Changes to a minibinder against an Azonexaceae cytochrome c domain-containing protein

The target was a cytochrome c domain-containing protein from Azonexaceae.

Target sequence: MAEIDKRFLAALALLITSSSHAAEPIPAASVVRFNTVCANCHEGECSGRLSFHTGAKEARGHMQRYLGSITDSEALNLFGLLRHTKEECAHYPLASPLRIDHQLGTSELAAWRNSREGGYFIPLGALGKGEYLLRLDFSAAGNGKMKLTDDRFEPLFEENLCTQQNALEFRFKAEGGPHFLTIKAPVVVDRLLLKAAPQP

Starting binder: MTAEEKLRALVDEGEVEIEDVLSFLYRKVPKESKKMMREFQREYVLEGKNSPELKRKIFDERLAEFLANTDLSGVEITAETVREAAAQ

The predicted pose of the binder on its target:
Amino acid sequence: MAEIDKRFLAALALLITSSSHAAEPIPAASVVRFNTVCANCHEGECSGRLSFHTGAKEARGHMQRYLGSITDSEALNLFGLLRHTKEECAHYPLASPLRIDHQLGTSELAAWRNSREGGYFIPLGALGKGEYLLRLDFSAAGNGKMKLTDDRFEPLFEENLCTQQNALEFRFKAEGGPHFLTIKAPVVVDRLLLKAAPQP
Amino acid sequence: MTAEEKLRALVDEGEVEIEDVLSFLYRKVPKESKKMMREFQREYVLEGKNSPELKRKIFDERLAEFLANTDLSGVEITAETVREAAAQ
Repeated sequence: MAEIDKRFLAALALLITSSSHAAEPIPAASVVRFNTVCANCHEGECSGRLSFHTGAKEARGHMQRYLGSITDSEALNLFGLLRHTKEECAHYPLASPLRIDHQLGTSELAAWRNSREGGYFIPLGALGKGEYLLRLDFSAAGNGKMKLTDDRFEPLFEENLCTQQNALEFRFKAEGGPHFLTIKAPVVVDRLLLKAAPQP
Repeated sequence: MTAEEKLRALVDEGEVEIEDVLSFLYRKVPKESKKMMREFQREYVLEGKNSPELKRKIFDERLAEFLANTDLSGVEITAETVREAAAQ
């Protein structure tokens, strides 16, 4: 019988209803901005509570010194990301478009680029324990820094980027969980590829 | 007084909160101590969640171990410096 199971449709309807009551996620653009700018000082600062005496409104002057004019909504988003770091001791969750042995091109990577201040914050997804090869091609090279971290803010590697480099390749060992690539440089990435590698 | 004795006194006297001490240490310790500090903070925050007694126990037990393995030479420890590190 090819008829639709009514119990399945009822379960789907309940999921839709539940989704309509979910808290609003922080936009990916704000997460990228936080991790390319604010995390210069706040990365990995897990303490169990906010250290502000005041809310996002009163912290606005501090934020504007580093970011220029920002909306109230963006200030709330950035404040919420600091709260997440301090209370969850982990990066804010982002879905990764990347699959092992697949690549992302310029158009897919644009979603993870900080178009205003430059740089990238790219979720690589949850990686099983093992060794990996990360390849990057740049259409525009530039001086700066690149860092790969796990979900616990532990660096797996940190590298300086130079104007002479059009392509980079890194081998690293993952122990599990979500991983993130941060690029703080005025580069444009043409291609990102992640491959599993045999252990030496 | 040792760094441990100063920090414990500030907490015991109510001058600062434990969480302020954790933020202070994270910001003031050298780079090579950051991993151990993150592990201390994670144990406190995540394993001590919902239990003030366990949080205090973790703080009491791990502070001495952490400070024995990190260099705080030249770091001023007062209520003001600890509170400033906790403020944004």

Every structure and every effect on binding described here came from computation, and none was measured in an experiment.

The first candidate was D20->W/R38->H/Q41->W/V45->S. Binder D20 and R38 formed salt bridges with target R49 and E154, Q41 hydrogen-bonded to the backbone of target C46, and V45 lay against target C46, S47, G48 and C89. With these changes, the binder was predicted to fall far behind the starting design, which remained the baseline. It could not be placed reliably on the target. Lost charge pairs, lost packing and added bulk were all possible causes.

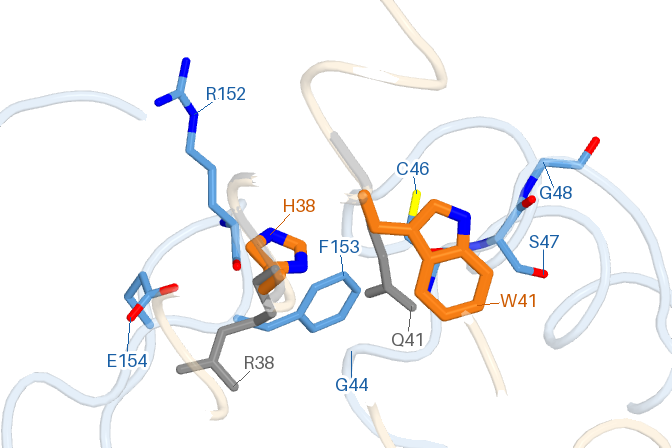
R38->H and Q41->W laid onto the starting pose near target C46 and E154, with old side chains gray, new ones orange and target residues blue. Each close-up shows one of several predicted models, with close polar atoms joined by dashes; the description keeps to bonds found in a majority of the models.

Next came D20->P/Y26->K/R27->K/K31->H. Besides D20's link to target R49, this involved Y26, which lay on target G44 and E45 and hydrogen-bonded to the E43 backbone, and R27 and K31, which paired with target E45 and E158. The variant showed a predicted loss of affinity and was dropped. Its position on the target was again uncertain. Proline may have disturbed the binder's second helix, but no single change could be blamed.

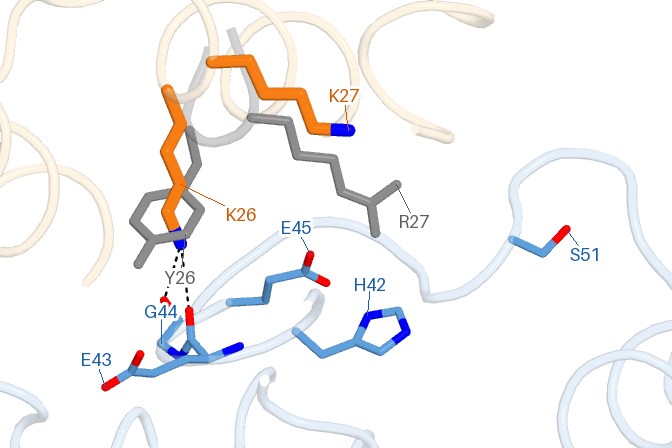
Y26->K and R27->K with target H42, E43, G44 and E45.

L46->Y replaced a leucine in the binder's third helix that rested on target C89. The predicted outcome was weaker binding, so leucine stayed. Tyrosine hydrogen-bonded to the backbone of target E88 but gave up the packing on C89, suggesting that a compact nonpolar contact was worth more here.

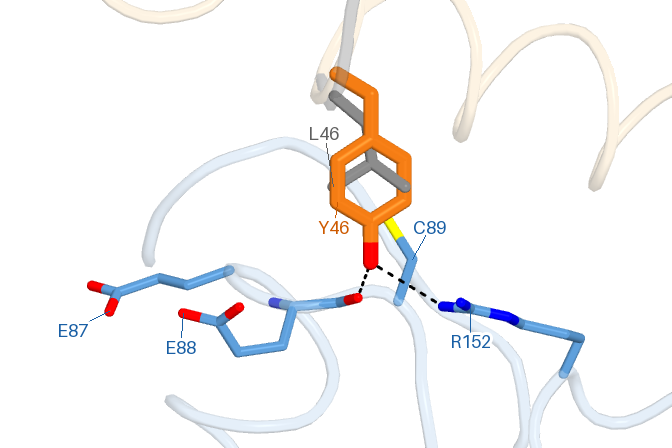
L46->Y with target E88, C89 and R152.

E17->Q neutralized a binder loop residue that only grazed target R49. Against the baseline it likely tied on binding, and it was not kept. Glutamine hydrogen-bonded to R49, while binder K35 lost its salt bridge to target E154, so the effects may have cancelled.

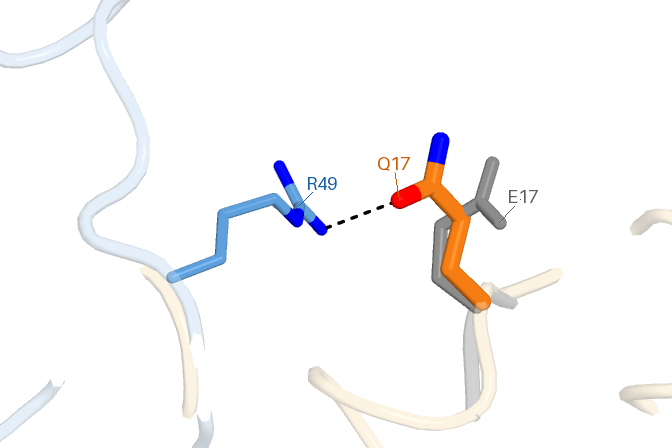
E17->Q beside target R49.

In L10->Y/S23->A/Y26->R/K31->L, binder L10 had no persistent contact and S23 brushed target E45, S47 and K86. Y26 lay along target E43 to E45, and K31 paired with target E158. Carrying these changes, the binder was expected to bind worse than the baseline, and they were discarded. Arginine preserved the tyrosine's contacts and added a hydrogen bond to the target G44 backbone, but the other new side chains made no lasting contact. The loss of the E158 salt bridge, and of binder L46's packing on target C89, may have outweighed that addition.

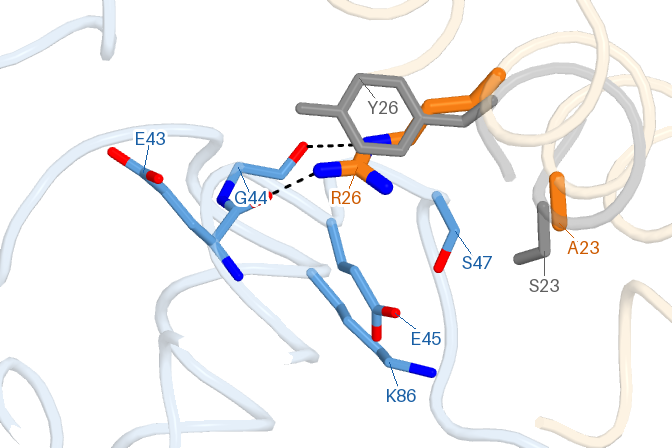
Y26->R and S23->A with target E43, G44, E45 and S47.

A86->S altered a residue in the binder's fifth helix whose backbone hydrogen-bonded to target S51. Modelled binding was on a par with the baseline, which stood. Serine only skimmed target S51, F52 and K86, so that hydrogen bond apparently counted for little.

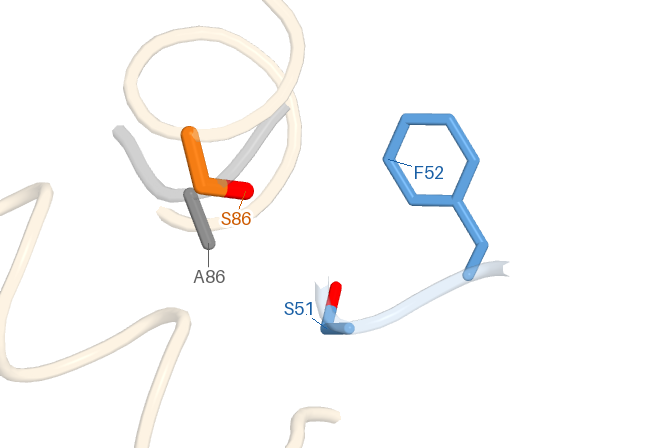
A86->S near target S51 and F52.

Q41->W was then tried alone, replacing the glutamine that packed against target C46 and bonded to its backbone. The baseline was predicted to be by far the better binder and was retained. No trustworthy pose emerged, and the simplest reading was that tryptophan was too bulky for the space beside C46. This change could by itself have accounted for the first candidate's result.

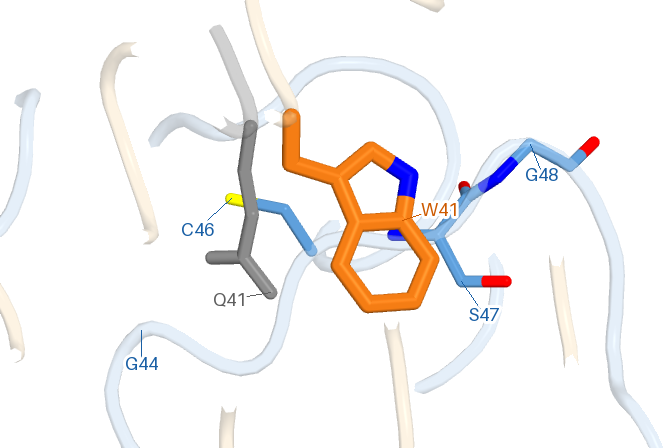
Q41->W with target G44, C46, S47 and G48.

Y26->F/N50->G/S51->D removed the hydroxyl from the tyrosine lying along target E43 to E45 and changed two binder loop residues that made no regular contact. Predicted affinity was level, and the baseline was unchanged. Phenylalanine still packed on target G44 and E45 but lost the hydrogen bond to E43. The loop substitutions stayed clear of the target, though neighbouring binder K49 gained a salt bridge to target E88. Either the hydroxyl was dispensable or the new charge pair made up for it.

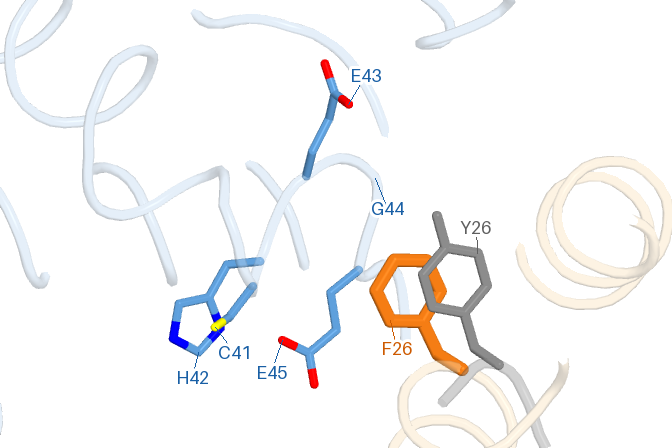
Y26->F with target E43, G44 and E45.

Y26->H/Q41->M/A87->N changed the same tyrosine, the glutamine on target C46, and an alanine that just reached target S51. The predicted outcome was a gain of affinity, and this became the baseline. Histidine kept the packing on target G44 and E45 and hydrogen-bonded to the backbones of target C41 and E43. Methionine lay on target E45 and C46, its flexible chain presumably fitting where tryptophan had not. Asparagine hydrogen-bonded to target S51 and packed on H53, and binder S23 gained a hydrogen bond to target E45. Any of the three changes could have contributed.

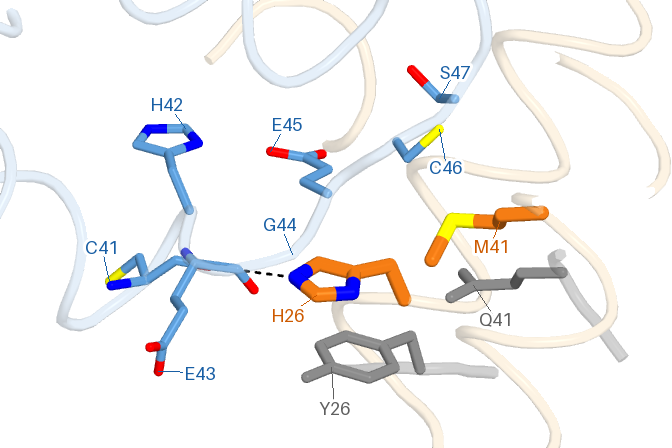
Y26->H and Q41->M with target C41, E43, G44, E45 and C46.

K35->E reversed the charge of the binder lysine paired with target E154. Against the new baseline it likely lost on binding, and lysine was kept. The glutamate sat close to E154, probably turning attraction into repulsion, and binder E19 also lost its salt bridge to target R49.

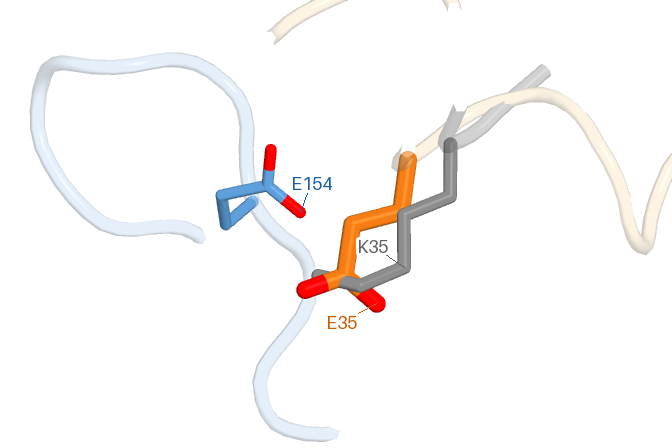
K35->E beside target E154.

A86->S was tried again, with the alanine now only lightly touching target S51 and K86. The variant was modelled as binding much like the baseline and was not adopted. The serine's backbone hydrogen-bonded to target S51, binder Q88's backbone bonded to target H42, and binder V45 packed on target S47. These extra contacts brought no evident benefit.

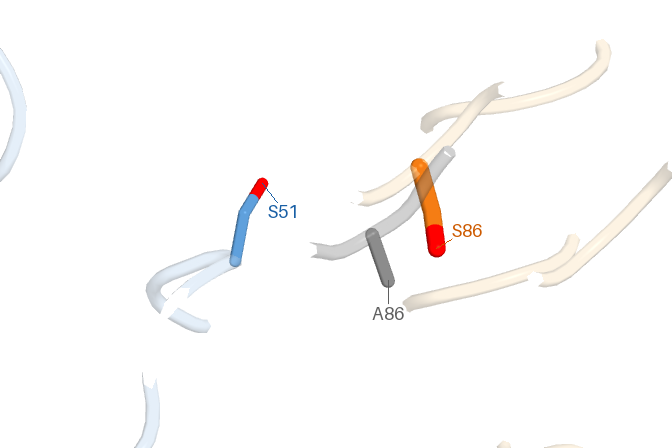
A86->S beside target S51.

The next candidate was D12->E/E19->S/R42->Q/A86->S. Binder D12 had no stable contact, E19 lay along target S47 to R49 and formed a salt bridge with R49, R42 packed on target C89 and R152, and A86 remained at the fringe. Computed binding improved, and all four changes entered the baseline. Glutamine still packed on C89 and now hydrogen-bonded to the R152 backbone, while S19 kept only the contact with S47. E12 stayed off the target and S86 made glancing contacts. Removing a positive charge beside target R152 was a plausible reason for the gain, although it was never tested alone.

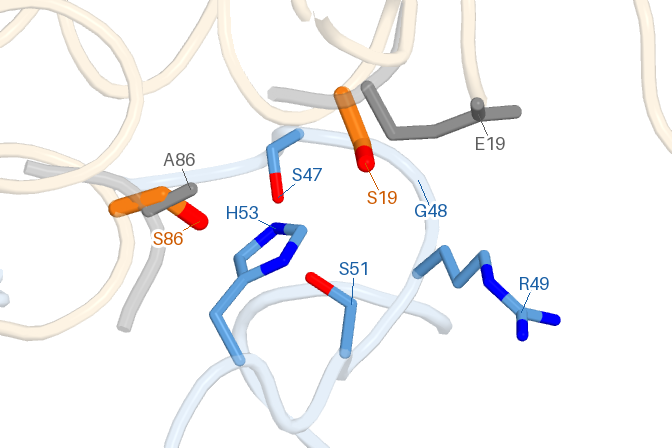
E19->S and A86->S with target S47, R49, S51 and H53.

E17->Q returned on this baseline, where the glutamate now formed a salt bridge with target R49. The baseline was predicted to remain the better binder, so E17 stayed. Glutamine offered R49 only a hydrogen bond, and binder D20 lost its hold on target H53. The same change had been neutral while E19 and D20 paired with R49, so E17 had probably taken over their role.

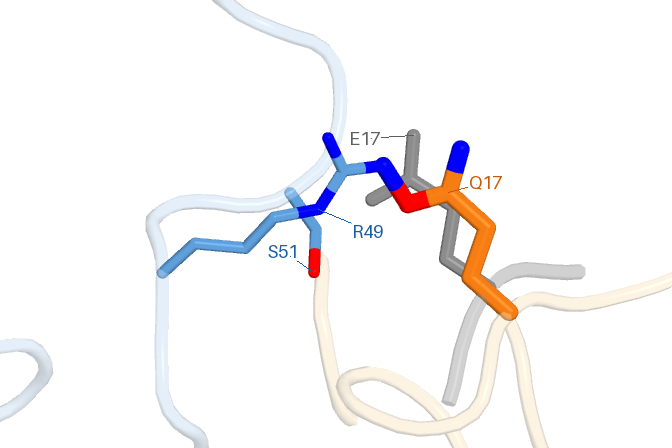
E17->Q with target R49 and S51.

K55->R changed a lysine in the binder's fourth helix that had no consistent contact with the target. The variant gave a predicted gain in affinity and became the baseline. Arginine itself merely grazed target G48. Elsewhere, binder R27 gained a hydrogen bond to target H42, V45 packed on target G48, and L46 packed on target C89. The effect therefore seemed indirect, perhaps a better seating of the binder, and the arginine's own contact did not explain it.

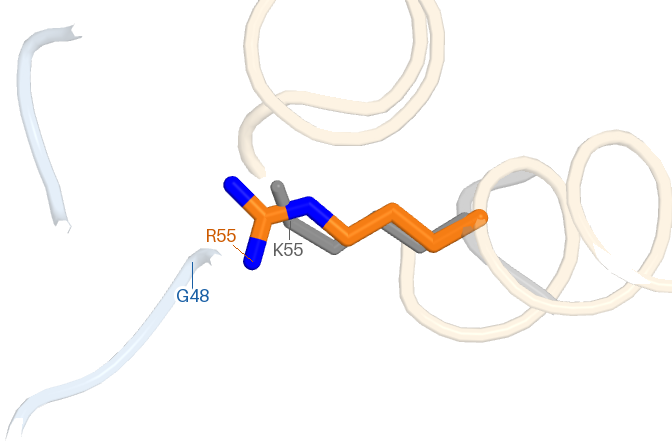
K55->R near target G48.

In L22->F/R55->K/R83->K, the binder residues being replaced packed on target S47, grazed G48 and packed on H53, respectively. The predicted outcome was a large loss of affinity, and the baseline held. Phenylalanine still lay on S47, but neither lysine kept a contact, and binder R38 lost its packing on target E154. Undoing K55->R probably cost something, while the shares of the larger ring and the lost H53 contact could not be separated.

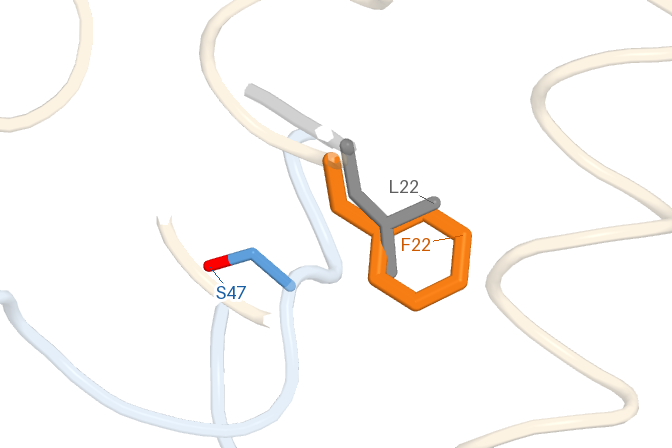
L22->F beside target S47.

The best design was thus the one completed by K55->R. It carried D12->E/E19->S/Y26->H/Q41->M/R42->Q/K55->R/A86->S/A87->N, had a confidently modelled interface, and was predicted to bind far better than the starting design.

Final binder: MTAEEKLRALVEEGEVEISDVLSFLHRKVPKESKKMMREFMQEYVLEGKNSPELRRKIFDERLAEFLANTDLSGVEITAETVREASNQ

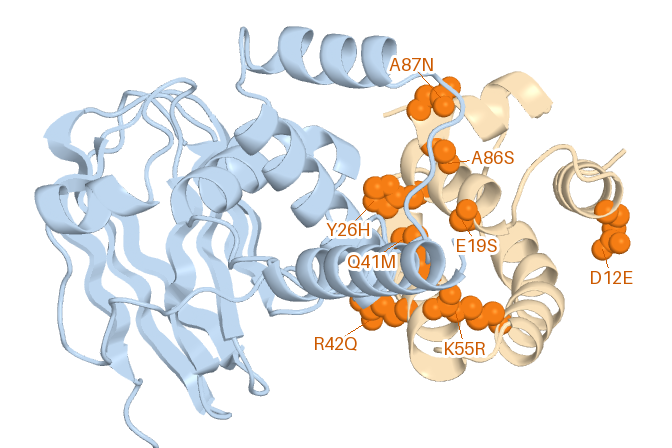
The final complex, with the target pale blue, the binder pale orange and side chains that differ from the start shown as orange spheres.

The predictions favored a binder that fitted closely against target C46 to G48 and C89, using moderately sized nonpolar side chains at binder M41, V45 and L46, with S19 and L22 on target S47. Tryptophan at 41 and tyrosine at 46 were the substitutions to avoid. Along target H42 to E45, the preferred design used binder S23, H26 and R27 for hydrogen bonds and a salt bridge. A ring at 26 was present in every candidate that matched or beat its baseline, though that position was never changed alone.

Around this centre, the predictions favored complementary charge: positive binder K35 and R38 facing target E154, K49 facing target E88, and an acid, finally E17, facing target R49. Reversing the charge at 35, or neutralizing 17 once it held the salt bridge, weakened predicted binding. Neutral Q42 beside target R152, and binder D20, R83 and N87 around target H53, completed the interface, with less direct evidence for each. Arginine was preferred to lysine at binder position 55 despite its marginal contact, while alanine and serine served about equally at 86.